The target is a phage tail protein from Adlercreutzia.

Target sequence: MQVHVIHEIDCSVERIDPAVVEAFLDAELSDDPMLADSICAMADAMSAELHPRGVYKLFNPAICTLPPKYTEPAIKLVGTLAVLYGSAAYERMSEAEHTAMAVSTIGTDEEIACLRERLVKSDMDALLFDACLEAMASLAADKLAEAVADDAHERGLHRGSTLETGVEDFPLTMNTTLAFFTQTEKRLGLTAAEDGTPSDRWSTWGVIGLYNETQKKRRGCAYCHNVRTCTIRKIGMTCHGRRTRKKAKSTSAQ

Starting minibinder sequence: SELSPEEKQEEAEFIKAELKFGAKRVFRGGPPSDEDITDLGYLYKRFLELGQTEEEFYEALQEAFKDNPYFSKEVFERIVEAAKKL

Computed backbone of the complex, before any changes:
Amino acid sequence: MQVHVIHEIDCSVERIDPAVVEAFLDAELSDDPMLADSICAMADAMSAELHPRGVYKLFNPAICTLPPKYTEPAIKLVGTLAVLYGSAAYERMSEAEHTAMAVSTIGTDEEIACLRERLVKSDMDALLFDACLEAMASLAADKLAEAVADDAHERGLHRGSTLETGVEDFPLTMNTTLAFFTQTEKRLGLTAAEDGTPSDRWSTWGVIGLYNETQKKRRGCAYCHNVRTCTIRKIGMTCHGRRTRKKAKSTSAQ
Amino acid sequence: SELSPEEKQEEAEFIKAELKFGAKRVFRGGPPSDEDITDLGYLYKRFLELGQTEEEFYEALQEAFKDNPYFSKEVFERIVEAAKKL
């Protein structure tokens, strides 16, 4: 049995790129010349009081192929009582050397509600606040995935894409397993109900495979749970392209 | 591998908590499978490596499975035997 260390990660970003926030706003707002400044003011105020954070823990996956207990493919985490259900988890983890359970949050619903009462004074403020929440949650999950990637590199492995609970056929109820094994209540103040519903809305829950070979990315539109309703894809763009095209030039950090 | 005595005790307490967590997911409405026994065997082996006792593990199993009609001392003996092969 391998020793499973829970890693606690600061998921804060130094400055939120307004282009990331703009991906969550209606297109009709994009012509406001003050929009970027208004976004930065709101994001800075929120970042001063919210502390994005996450946890991850590594496991050793194995195929559960012994009927009759498992009528469908499943992944067992060796040396634990954890089982990952669903064909998406099976497909991603069957060749992985390690599986990371990964959970991030930007704050409790109570903290966010209090902050909303202080910062939202208009209908425009409400739109900016909600878009900044979406952006902060997305960036926090990315920071946690980066920490997992750094760990993978130290092991001579490659990080795969995140499979979120409640996406594809990976059950939302897996959140009870993630919460237990990563100790989200103690470390993040975050719990999951029996049906998998998180105690706090602005949290991201998933698993990440670590591989001997570079994996095909599963973050494209074909794997997005919003693929059928995504307005960005309907106009011939991607989430990445929209963020980079919104700014005329961004400083390259090499 | 170089856990302090305090860290070893914390991990041992987590193993006991995992038995409680897993009790309603292991033995899902029937006798334990060989896979169930192997999983518990890994936990038993680790528990002893942390410097804890077989008796303490058995007591933790009894508590976790107190409402499960398929748990017995024979099941515990199977767990111990499986752990020897790990």

Every structure and every effect on binding described here is a computed prediction, not a measurement.

The first mutant, E18→F in the binder's first helix, was predicted to weaken binding greatly. The glutamate had rested against the target's T80, L81, F180 and F181 and hydrogen-bonded to the backbone of L81. Phenylalanine is bulkier and cannot make that bond, though without a reliable model of the complex the cause stayed uncertain. The starting design remained the reference.

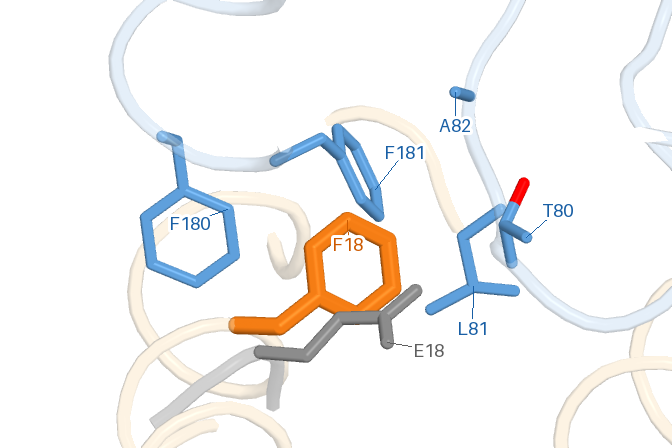
E18→F beside the target's T80, L81, F180 and F181, with the old side chain gray, the new one orange and target residues blue. These views use one predicted model apiece and draw its polar contacts as dashes; the text goes by what most predictions agree on, which may be fewer bonds.

The calculation strongly disfavored D39→L, in the binder's second helix. The aspartate had formed a salt bridge with the target's K76, whereas leucine lay against L81, and the binder's F14 also lost touch with the target's Q183. The new nonpolar contact apparently could not replace the charge pair.

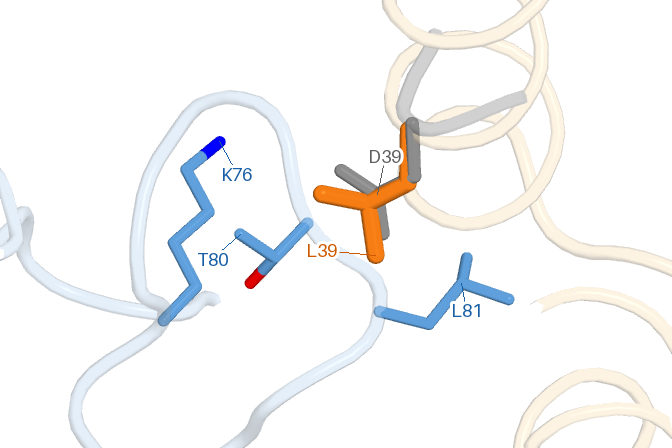
D39→L with the target's K76, T80 and L81.

R25→D, in the first helix, was predicted to strengthen binding. Arginine had hydrogen-bonded to the target's T176, while aspartate only grazed Y85, so the contacts do not explain the gain. A short, negative side chain may simply suit this spot better than a long, positive one. This mutant became the reference.

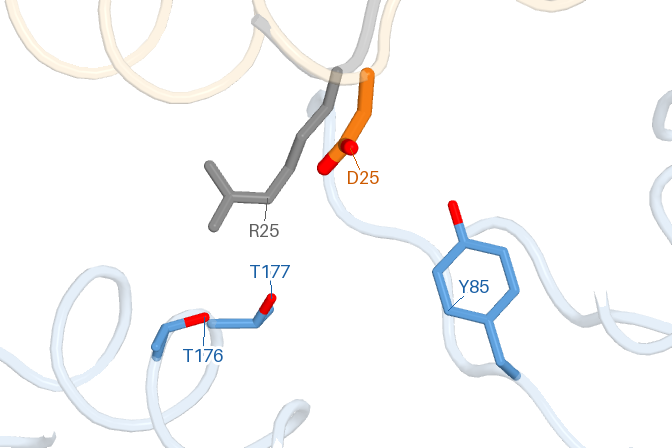
R25→D with the target's Y85, T176 and T177.

Combining E18→V and F21→G in the first helix was predicted to weaken binding severely, and no bound arrangement could be modelled with confidence. Valine cannot reproduce the glutamate's hydrogen bond. Glycine removed the ring that had covered the target's T176, T177, F180 and F181, and it also tends to destabilize helices. Either change could have been responsible.

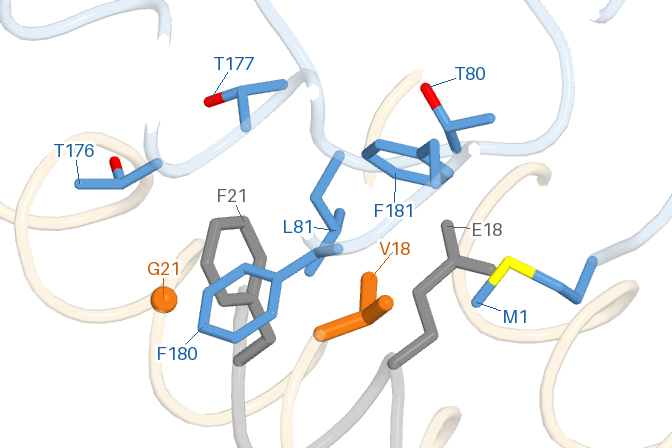
E18→V and F21→G with the target's T80, L81, T176, T177, F180 and F181.

E35→M with Y42→F, both in the second helix, was favored by the calculation. E35 had hydrogen-bonded to the target's T65 and touched K76; methionine gave up the bond but settled against C64, L66 and K76, a plausible fit for a flexible, nonpolar chain. F42 kept the tyrosine's contacts with the target's M1, V78 and G79. Elsewhere, the binder's D25 and V26 gained backbone hydrogen bonds to the target's K69, and D25 reached V83. The benefit could not be assigned to either change, and both were carried into the new reference.

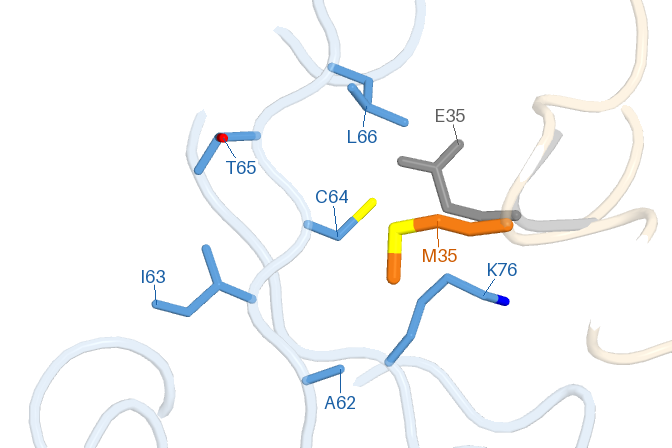
E35→M with the target's C64, T65, L66 and K76.

Predicted binding weakened with F14→E in the first helix. Phenylalanine had lain against the target's F180, F181 and Q183, but glutamate made only a hydrogen bond to Q183. The binder's loop picked up contacts with the target's Y70, while D25 lost its hold on K69, V83 and Y85. A polar bond was probably a poor exchange for aromatic packing.

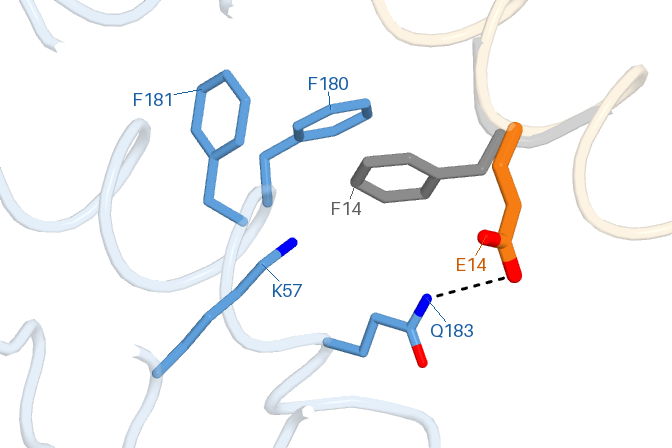
F14→E with the target's F180, F181 and Q183.

V26→W, late in the first helix, was heavily disfavored by the calculation. Tryptophan still touched the target's L81, but the backbone hydrogen bond to K69 disappeared, and the neighboring D25 lost contacts with K69, V83 and Y85. The large ring may have pushed this end of the helix out of position.

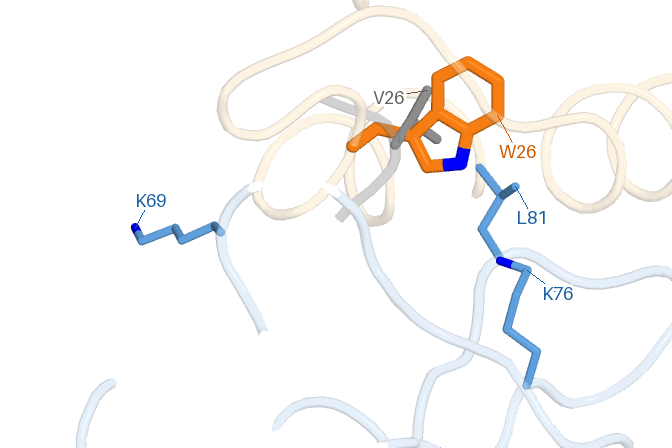
V26→W with the target's K69, K76 and L81.

For E18→L, the calculation predicted much weaker binding. Leucine preserved the packing on the target's T80, L81, F180 and F181 and even reached M1, but the hydrogen bond to the L81 backbone was gone. Contacts shifted along the helix too, with gains near the target's N-terminus and losses at binder positions 14 and 25. Like phenylalanine and valine, leucine has no polar tip, which suggests that this site needs a hydrogen-bonding group as well as a fitting shape.

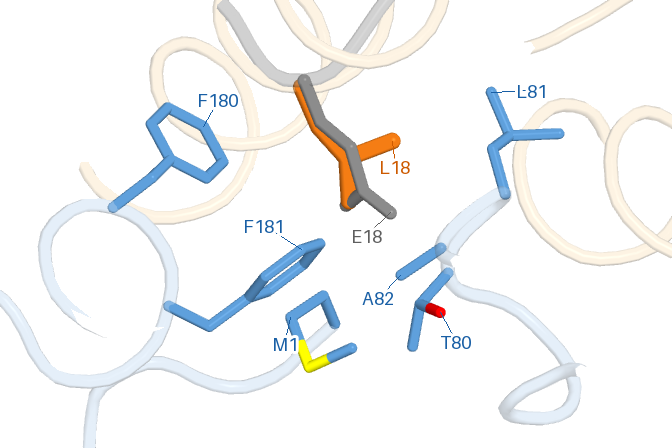
E18→L with the target's M1, T80, L81, F180 and F181.

The double mutant F14→H and L43→P was strongly disfavored in the calculation. Histidine bonded to the target's Q183 but, like glutamate before it, left F180 and F181. In the second helix, L43 had leaned on the target's M1 and L81, whereas proline, a helix breaker, scarcely reached G79. The binder's E18 also lost its bond to L81. The two changes' shares of the damage could not be separated.

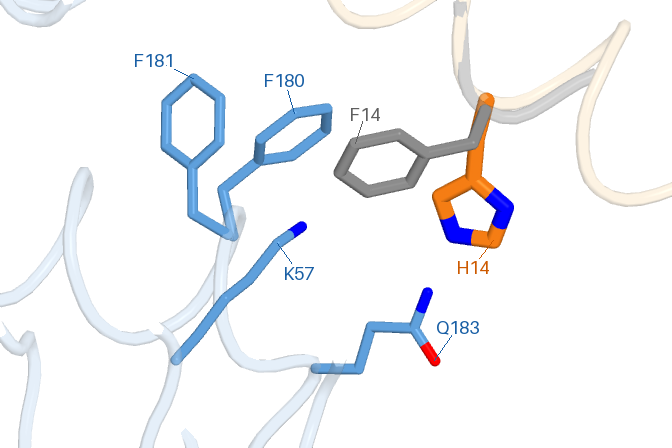
F14→H with the target's F180, F181 and Q183.

L19→Y, in the first helix, was predicted to weaken binding. Both side chains only brushed the target's L81, so the contacts offer no explanation. The larger residue may have fitted less well within the binder itself.

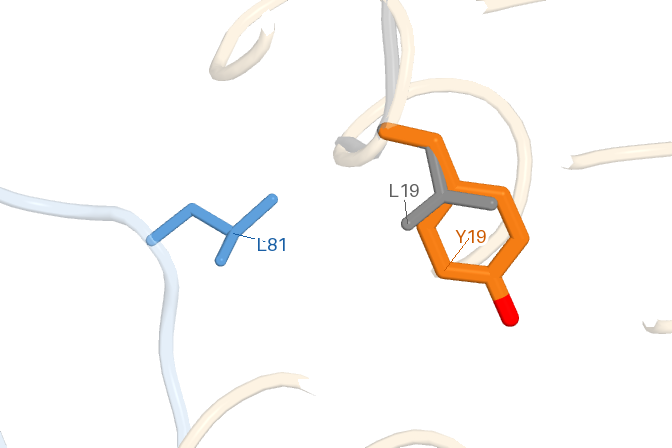
L19→Y with the target's L81.

A large drop in predicted binding followed A17→V in the first helix together with S33→N in the loop. Valine touched the target's F180, as alanine had. Serine had been at the fringe of the target's L66 and K69, and asparagine rested on L66. These small differences did not reveal which change mattered.

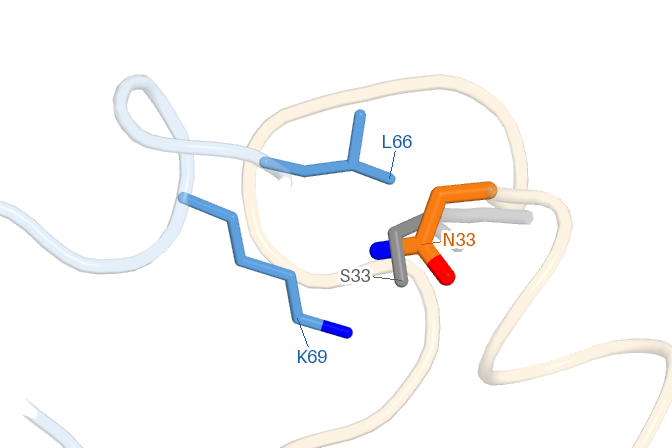
S33→N with the target's L66 and K69.

A17→I alone was also predicted to weaken binding sharply, although it too stayed against the target's F180. Isoleucine and valine both branch close to the backbone, taking more room than alanine and suiting helices less well. Crowding or helix strain could therefore account for both mutants at this position.

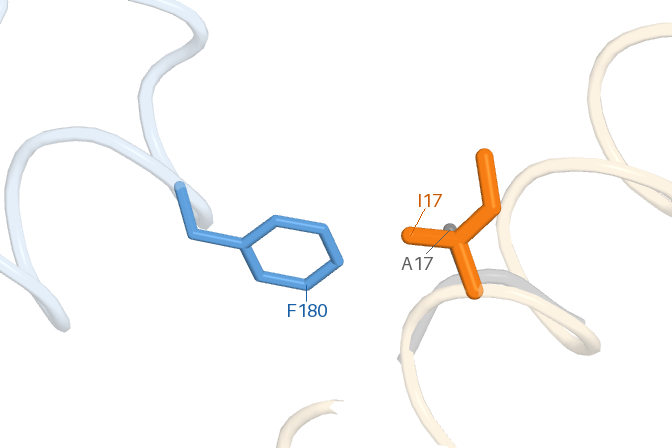
A17→I with the target's F180.

With F42→L, predicted binding was essentially unchanged. Leucine kept the contact with the target's G79 but let go of M1 and V78, suggesting that the ring's extra reach added little. The reference retained phenylalanine.

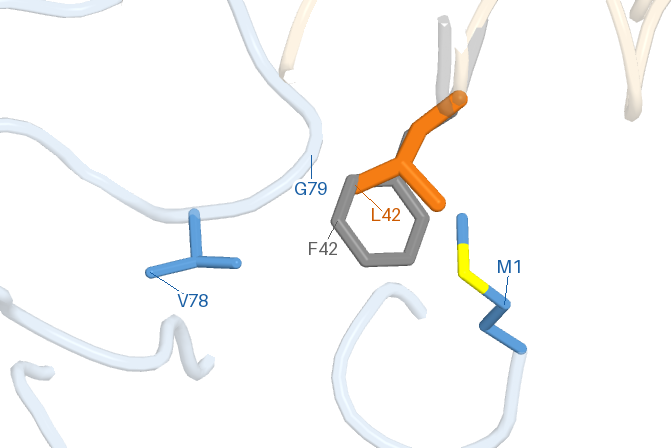
F42→L with the target's M1, V78 and G79.

The calculation disfavored L19→F paired with V26→L. Position 19 again made only glancing contact with the target's L81. L26 still packed on L81 but lost the backbone hydrogen bond to K69, while the binder's D25 and R28 slipped away from Y85. Both changes resembled earlier enlargements at these positions, and either may have contributed.

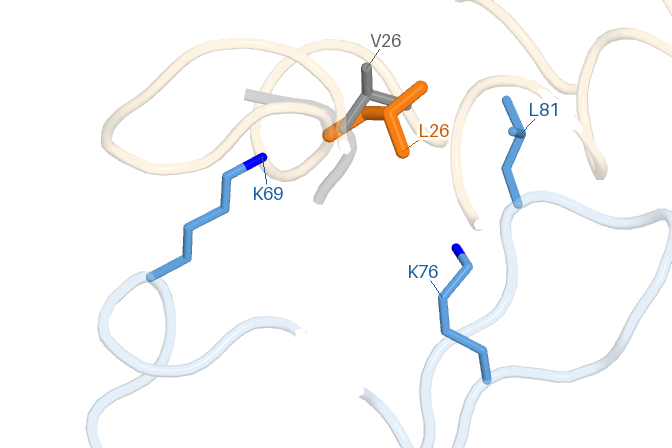
V26→L with the target's K69, K76 and L81.

V26→L with the loop change P32→L was likewise predicted to weaken binding. Position 32 hardly met the target's K69 as either residue, though removing proline may have loosened the loop. L26 again lacked the bond to K69, and the binder's D25 lost V83 and Y85. Leucine was never tested alone at position 26, but every mutant with a larger residue there lost that bond.

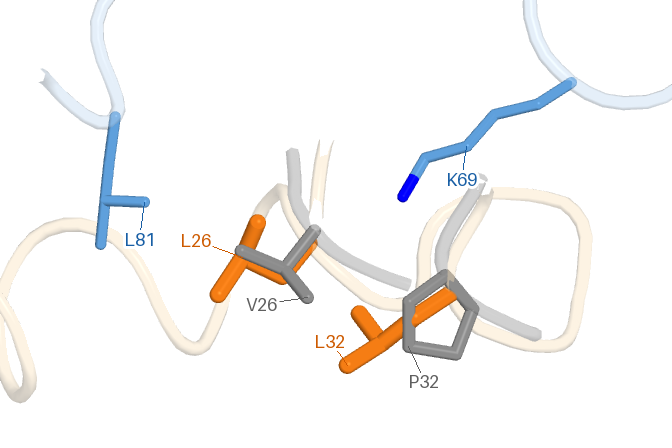
V26→L and P32→L with the target's K69 and L81.

The best design overall carried R25→D, E35→M and Y42→F. It was predicted to bind much more strongly than the start, with a confidently modelled interface.

Final sequence: SELSPEEKQEEAEFIKAELKFGAKDVFRGGPPSDMDITDLGFLYKRFLELGQTEEEFYEALQEAFKDNPYFSKEVFERIVEAAKKL

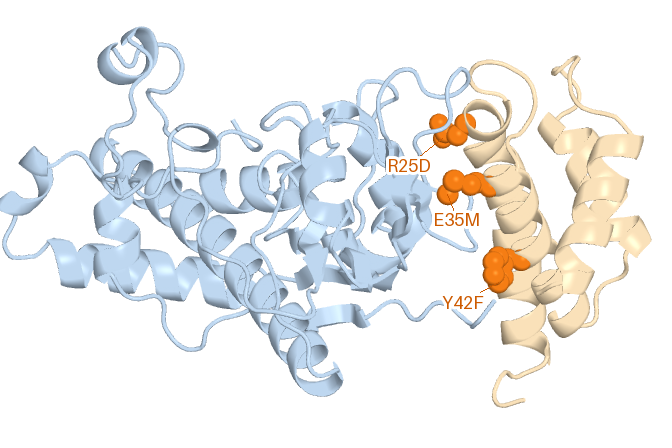
The final complex, with the target pale blue, the binder pale orange and the side chains that differ from the start as orange spheres.

The predictions favor a binder whose first helix covers the target's F180 and F181 with phenylalanines at 14 and 21, although 21 was never changed alone. Between them, they favor a small alanine at 17 and a glutamate at 18 that hydrogen-bonds to the backbone of the target's L81. Further along, aspartate at 25 and a compact valine at 26 suit the region around the target's K69, L81 and Y85.

On the second helix, the calculation favors an acidic residue at 39 to pair with the target's K76, which the binder's D36 also engaged in the final model. Nonpolar side chains complete the interface: methionine at 35 against the target's C64 and L66 (tested only alongside Y42→F), phenylalanine or leucine at 42 near G79, and leucines at 40 and 43 on L81. The predictions argue against nonpolar replacements at 18 or 39, polar ones at 14, added bulk at 17, 19 or 26, and probably glycine or proline in place of the helices' packing residues.